Designing a minibinder against a Williamsia Asp23/Gls24 family protein

The target, an Asp23/Gls24 family envelope stress response protein from Williamsia, has this sequence: MSSDAEVADAVVAATTSVPGVTGLNSGRFGEVATYTAGRRIVGVRLQEFSGEVHIEVDLSRNVMDTADAVRAAAEKASGRTITVIVEDVTVADPPPGEIADHDAVVGTQDPPGLAAADGDR

The starting design is a 65-residue minibinder: STHNAAAELLRRPPITVREIMQIIFPFHPQGEFDGIREFLRQVIKRQKSARIRKVARALLRQFLP

Folding the sequences together gives this model.
């Protein structure tokens, strides 16, 4: 029989164990948390049959895969339907010598349609 | 609709990472990668923040065919 505090702790542990997660996030105004006696558990909000987990991820891994892995792990840890919110990301540089974009055209030609005229003055 | 939300968001810099994620998540389960790629290309083209452009480029790589 797990209290909400024990469930939230299990969710945090499961979430932070997913590769690509760099942390939990309390939302724009600090509003996402589970409160327990003596402490505040950041980034997890639980309801009877559902919950939210707000995370920060790094983009060295596919963000959709990371978010789905968090959802699955948090649902397993809580027994509840979990919505995952990605609040922020970090971009990791590729490892030296093992360039991620070997076959891509050099990034200096990232052509987002930059003709000589940008179309807006 | 999602198209209107993306267009409205692109008109109002600066765009946050959370807002970018809110646009692209509804596309992924439906396999609408063309829409995700087009939105991210517009972020790269129109946003002045170097950080936001870097994030958008990194995300775009994850949806290349």
């Amino acid at each position: 029989m797990s209290s909400d505090a024990e469930v939230a702790d299990a969710v945090v542990a499961a979430t932070t164990s997913v590769p690509g997660v760099t942390g939990l996030n309390s939302g724009r105004f600090g509003e996402v948390a589970t409160y327990t006696a003596g402490r505040r558990i950041v980034g997890v909000r639980l309801q009877e049959f559902s919950g939210e987990v707000h995370i920060e991820v790094d983009l060295s891994r596919n963000v959709m895969d990371t978010a789905d892995a968090v959802r699955a792990a948090a649902e397993k840890a809580s027994g509840r339907t979990i919505t995952v919110i990605v609040e922020d990301v970090t971009v990791a540089d590729p490892p030296p010598g093992e360039i991620a974009d070997h076959d891509a055209v050099v990034g200096t030609q990232d052509p987002p349609g930059l003709a000589a005229a940008d179309g807006d003055r | 609709s999602t198209h209107n939300a993306a267009a409205e968001l692109l008109r109002r810099p600066p765009i946050t990472v959370r807002e970018i994620m809110q646009i692209i998540f509804p596309f992924h389960p439906q396999g609408e990668f063309d829409g995700i790629r087009e939105f991210l290309r517009q972020v790269i083209k129109r946003q002045k923040s170097a950080r936001i452009r870097k994030v958008a480029r990194a995300l775009l790589r994850q949806f290349l065919p």

The site is a hydrophobic patch with polar edges. Target V63, M64 and A67 lie on a helix preceded by a loop carrying L59, R61 and N62. Beside them, a mostly extended stretch presents V86, the acidic E87 and D88, then V89 and V91. The binder covers this surface with its second and fourth helices.

All structures here are models, and whether an edit strengthens, weakens or maintains binding is computed rather than measured. Each variant is built on and compared with the template, the best design so far, and its edits are kept only if it becomes the new template. Edits always refer to the binder.

1. F63T is expected to leave affinity about the same. Binder F63, on helix 4, rests against target M64, whereas the smaller threonine makes no lasting contact. The ring appears dispensable, perhaps because binder I24, F25 and H28 also cover that methionine. The starting design remains the template.

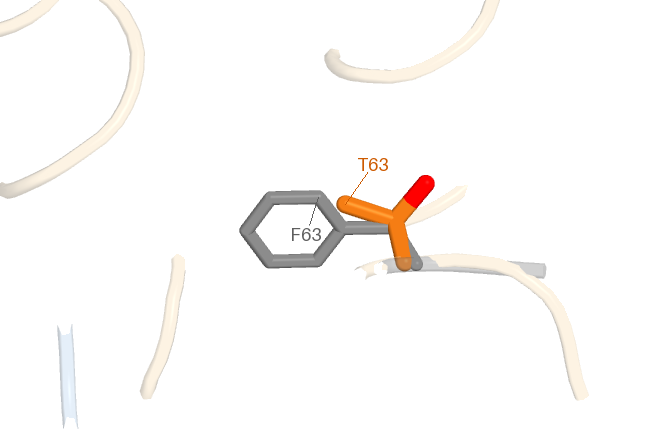
F63T, with the old side chain (gray) superposed on the pose of the new one (orange); target residues, blue in these close-ups, are too distant to appear. Dashes in these pictures mark polar contacts in a single prediction; the text counts only contacts that most of the models share.

2. H28W/R61N is expected to reduce affinity. On helix 2, tryptophan lies against target M64 as the histidine does, but binder I24 loses its contact with that residue. Binder position 61, on helix 4, has no persistent target contact in either form. The bulky indole may disturb the packing around M64, although its effect cannot be separated from that of R61N.

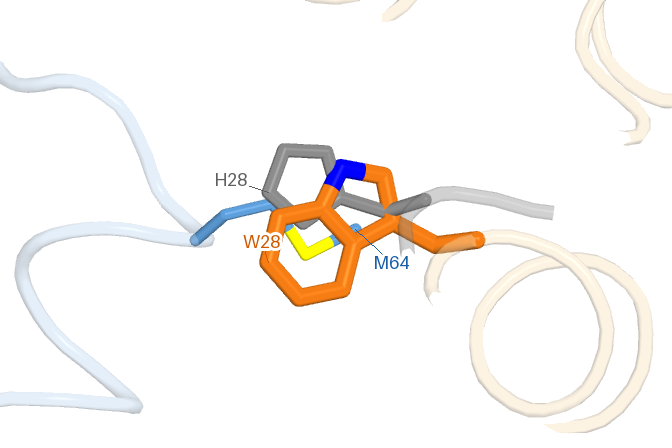
H28W beside target M64.

3. With V17A/F63M, the expectation is reduced affinity. Binder V17, on helix 2, sits against target D88 and V89, which alanine only grazes, and methionine at 63 gives up the contact with target M64. The binder shifts, bringing its V55 onto target L59 and taking its A58 off target V91. Since F63T loses the same M64 contact harmlessly, the shortened side chain at 17 is the likelier cause, though it is not tested alone.

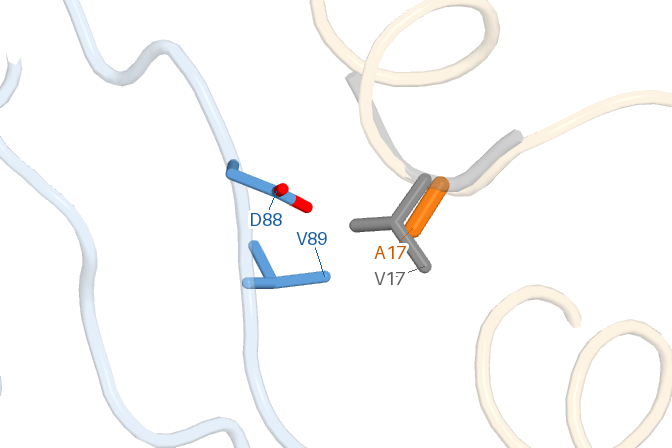
V17A with target D88 and V89, the old binder superposed on the new pose.

4. R18Q is expected to lower affinity. Binder R18, on helix 2, both lies against target E87 and forms a salt bridge with it. Glutamine keeps the packing but has no charge to pair with the carboxylate. As the pose adjusts, binder M21 gains target V89 and binder I24 leaves target M64. The simplest reading is that this acidic edge needs a positive partner.

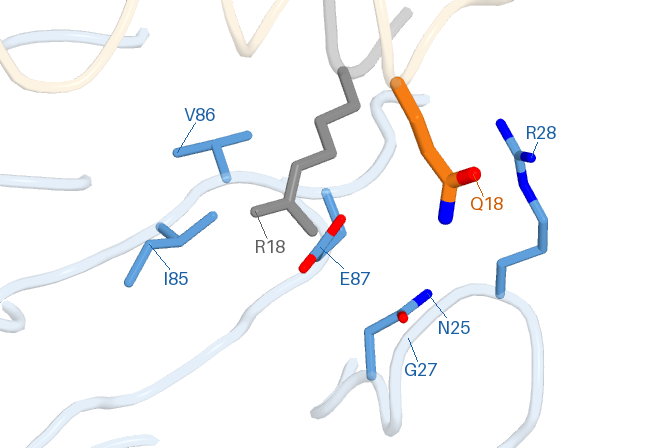
R18Q among target N25, G27, R28, I85, V86 and E87.

5. Reduced affinity is expected from H28N. The histidine ring lies against target M64, and the smaller asparagine fails to hold that contact. The binder moves, its R18 meeting target R28 while its L59 leaves target V63. This suggests that a ring at 28 helps to seat helix 2, and that the side chains around M64 are not equally expendable.

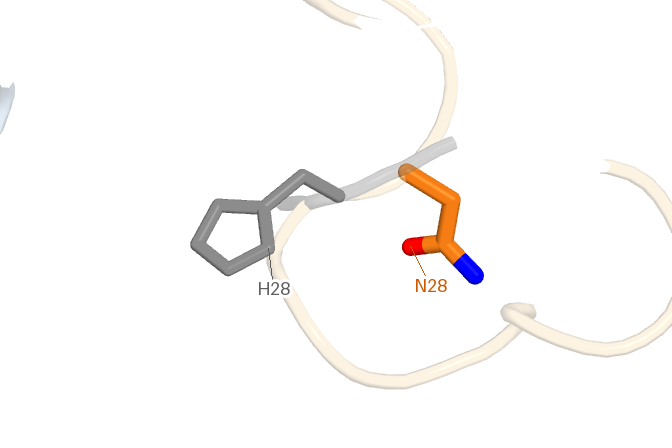
H28N, with the old binder superposed on the new pose and no target residue near enough to show.

6. E8R/P14R is expected to enhance affinity, and it becomes the template. Neither position 8, in helix 1, nor position 14, in the following loop, holds a contact with the target before or after. The visible change is that binder R18 now also lies against target I85. Added positive charge could suit this acidic target, and removing a proline could relax the approach to helix 2, but both explanations are inferences.

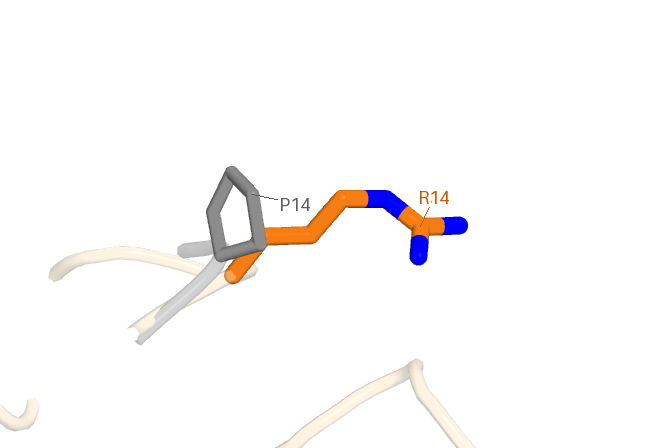
P14R, with the old binder superposed on the new pose and no target residue in range.

7. Q62D is expected to reduce affinity sharply. From helix 4, binder Q62 hydrogen-bonds to the backbone of target L59, R61 and V63 and rests on target N62. Aspartate keeps only the N62 contact, and binder K54 and V55 both come away from target V91. Being shorter and unable to donate hydrogen bonds, aspartate probably cannot satisfy this loop as the glutamine amide does.

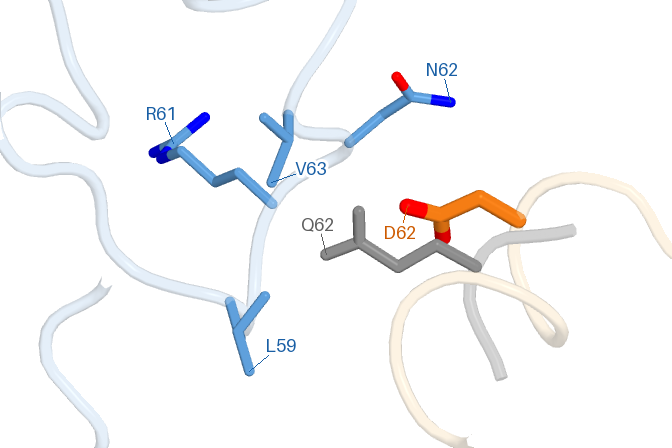
Q62D with target L59, R61, N62 and V63.

8. For R51H/F63I, a large reduction in affinity is expected. Binder R51, on helix 4, makes a salt bridge with target D88 and a hydrogen bond to the backbone of target V89. Histidine keeps neither, while isoleucine at 63 still touches target M64. Helix 2 also repositions: binder V17 leaves target D88 and binder R18 stops packing against target I85 and E87, despite new contacts for binder M21 and F25. The lost arginine is the natural suspect, though the edits come together.

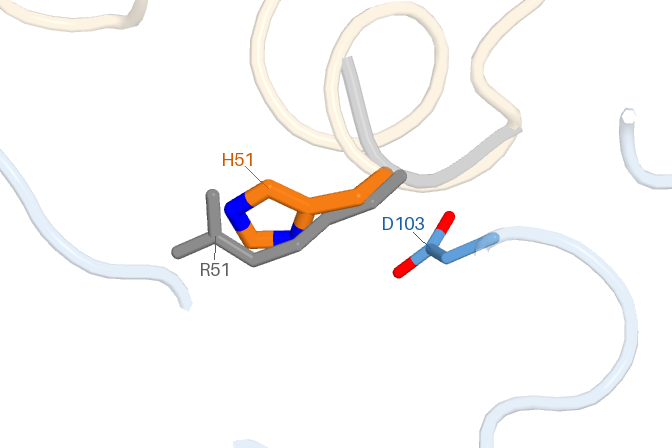
R51H with target D103, the old binder superposed on the new pose.

9. K45R is expected to preserve affinity. Position 45, in helix 3, engages the target with neither side chain, and the charge is conserved, so little change is unsurprising. The template keeps its lysine.

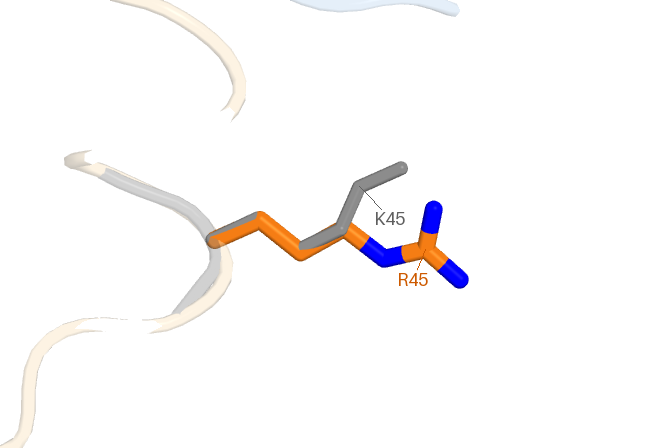
K45R, with the old binder superposed on the new pose and no target residue close by.

10. Enhanced affinity is expected with Q47M, which joins E8R/P14R in the template. Position 47 lies in the loop before helix 4, and neither glutamine nor methionine makes a sustained target contact. The pose shifts, and binder V55 actually loses its contact with target V91. The contacts do not explain this gain.

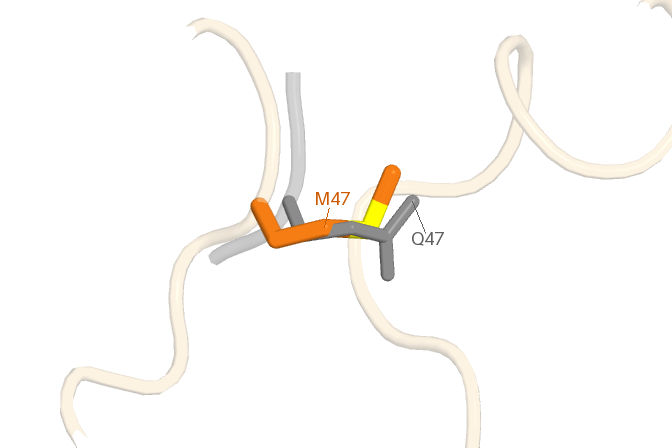
Q47M, with no target residue near enough to show.

11. A58S/Q62M is expected to reduce affinity greatly. The binder shifts, and position 58 on helix 4 trades alanine's contact with target V91 for a serine contact with target L59. Methionine at 62 lies against target L59, N62 and V63, but the backbone hydrogen bonds are gone. As with Q62D, their loss is a plausible cause, and nonpolar packing seems a poor substitute. The serine may also contribute.

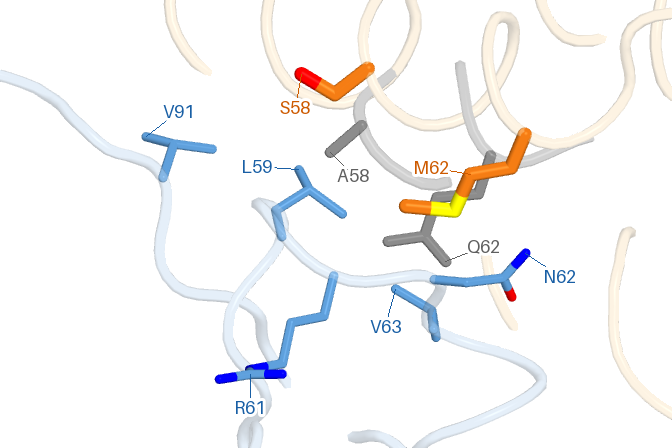
Q62M and A58S with target L59, R61, N62, V63 and V91.

12. R18K/Q62N is expected to bring a steep drop in affinity. Lysine at 18 keeps the charge but loses the salt bridge to target E87, only brushing that residue and target N25, G27 and D88. Asparagine at 62 still bonds to the backbone of target V63, but no longer to target L59 or R61. The pose moves, and binder A58 leaves target V91. Both edits look conservative, yet reach and geometry seem to matter here; how the loss divides between them is unknown.

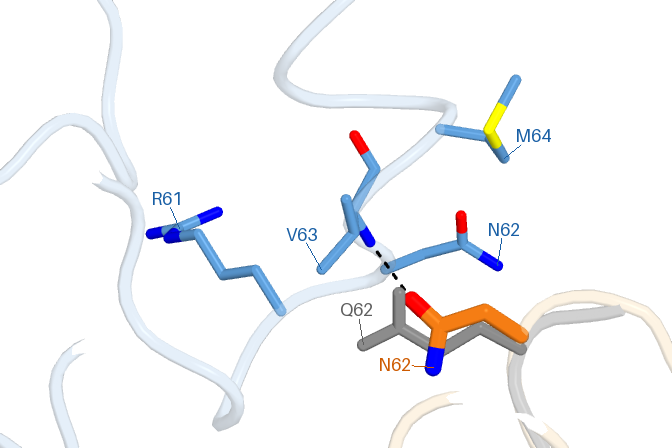
Q62N with target R61, N62, V63 and M64, the old binder superposed on the new pose.

13. R18M/R51E is expected to leave affinity much reduced. Methionine at 18 touches target R28, E87 and D88 without a salt bridge, and glutamate at 51 has no stable contact, perhaps because target D88 repels it. In the shifted pose, binder V17 loses target D88 and V89, and binder V55 also loses V89. New packing by binder M21 and F25 apparently cannot make up for removing both arginines from the acidic edge.

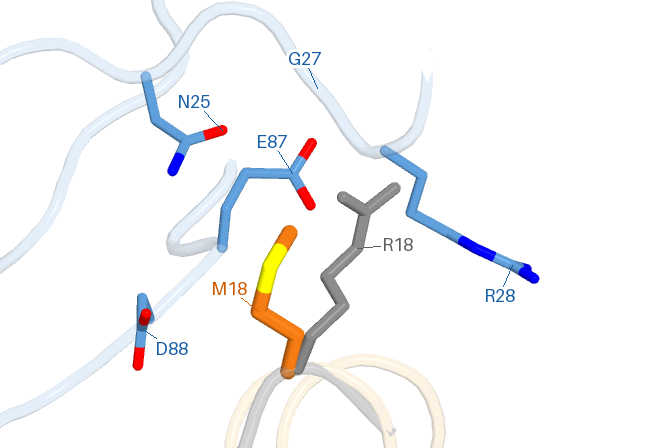
R18M with target N25, G27, R28, E87 and D88, the old binder superposed on the new pose.

14. R8E is expected to make little difference to affinity. It restores the original glutamate in helix 1, and although the pose shifts, neither residue holds onto the target. This points to P14R as the useful edit in variant 6 and argues against net charge alone as the explanation. The template retains R8.

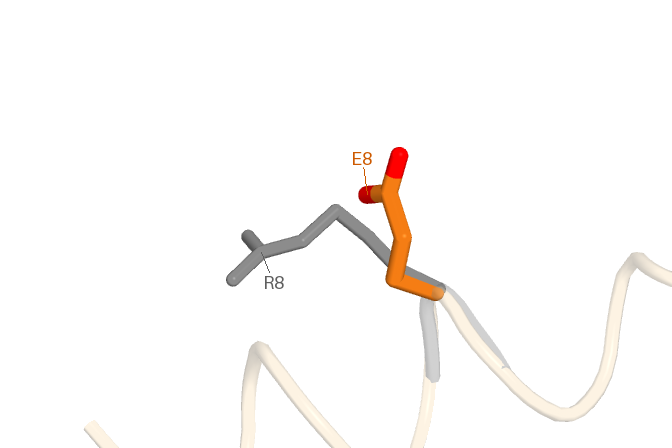
R8E, with the old binder superposed on the new pose and no target residue within range.

15. Affinity is expected to fall with K54M. In the current template, binder K54 on helix 4 lies against target V91 and forms a salt bridge with target D93. Methionine keeps only the V91 contact, and binder A58 slips off that valine as the pose changes. Lysine probably suits this spot because it offers both an aliphatic stem and a charged tip.

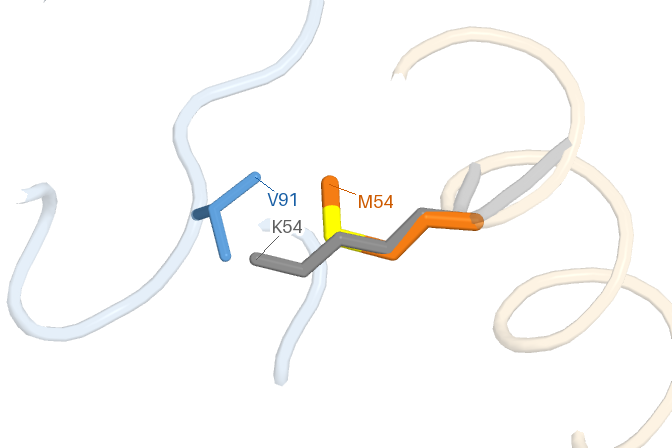
K54M beside target V91, the old binder superposed on the new pose.

16. P29A is expected to enhance affinity and is carried into the template. Position 29 follows binder H28 in helix 2, and neither proline nor alanine is in regular contact with the target. The pose does move. Alanine may let the helix settle more favorably, but no new contact accounts for the gain.

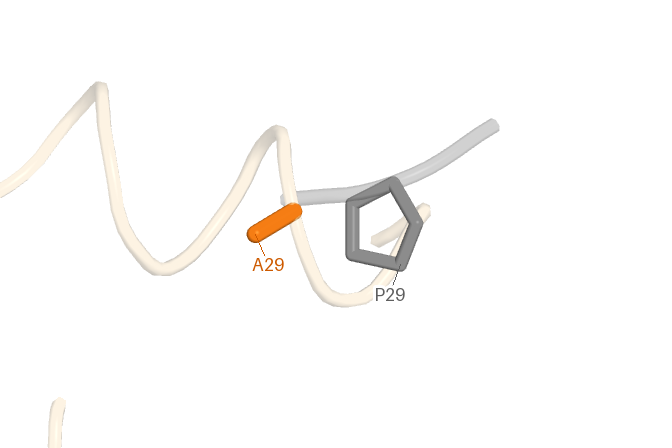
P29A, with the old binder superposed on the new pose and no target residue nearby.

17. The expected effect of T16F/V55W is to reduce affinity. Phenylalanine, in the loop before helix 2, gains a contact with target R28 that threonine lacks. On helix 4, binder V55 touches target V89 and V91 in this template, while tryptophan keeps only V89. The binder shifts, its V17 reaching target E87 and its R51 losing the hydrogen bond to the V89 backbone. The indole may be too large here, though T16F could share responsibility.

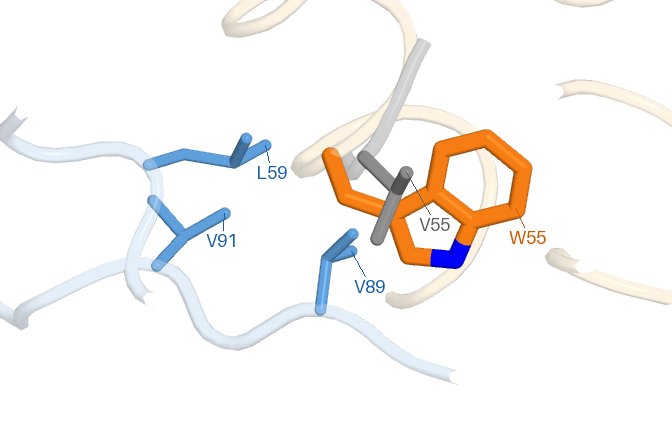
V55W with target L59, V89 and V91, the old binder superposed on the new pose.

The best design is variant 16, carrying E8R/P14R/P29A/Q47M: STHNAAARLLRRPRITVREIMQIIFPFHAQGEFDGIREFLRQVIKRMKSARIRKVARALLRQFLP

Its affinity is expected to be far higher than that of the starting design, and its interface is predicted with confidence. None of the retained edits makes a steady target contact, so their benefit is presumably indirect. The final model also reaches the target's C-terminal region, with binder K48 against target Q109, binder S49 hydrogen-bonded to target D110, and binder A50 and R57 meeting target D103, the arginine through a salt bridge. No variant tests these contacts.

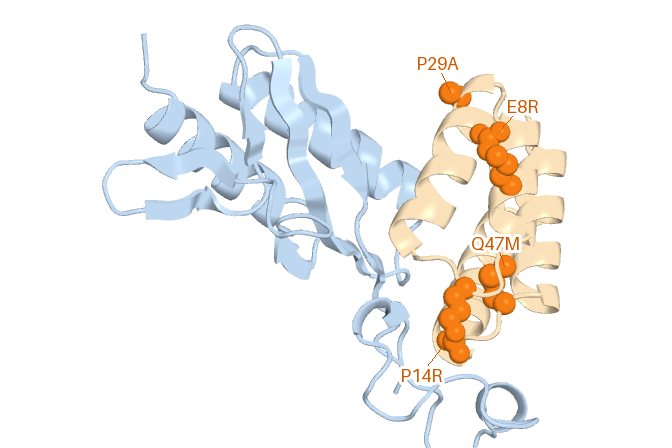
The final complex, with the target pale blue, the binder pale orange and the side chains that differ from the start as orange spheres.

For this target, the predictions favor a hydrophobic center held by precisely placed polar side chains. They favor glutamine at binder position 62 to bond with the backbone of the target's L59–V63 segment, and arginines at 18 and 51 to pair with target E87 and D88. Lysine is preferred to methionine at 54, although its salt bridge to target D93 is not present in every model. Between these anchors, the models keep valines at 17 and 55 against target V89, alanine at 58 against target V91, and histidine at 28 against target M64. Binder M21, F25 and L59 complete the hydrophobic center but are never varied, while position 63 tolerates threonine.

The predictions argue against shortening the polar anchors or removing their charge or hydrogen-bonding groups, and variants with tryptophan at 28 or 55 also fare worse. They favor keeping the contact residues and exploring nearby positions, such as the prolines at 14 and 29 and the loop before helix 4.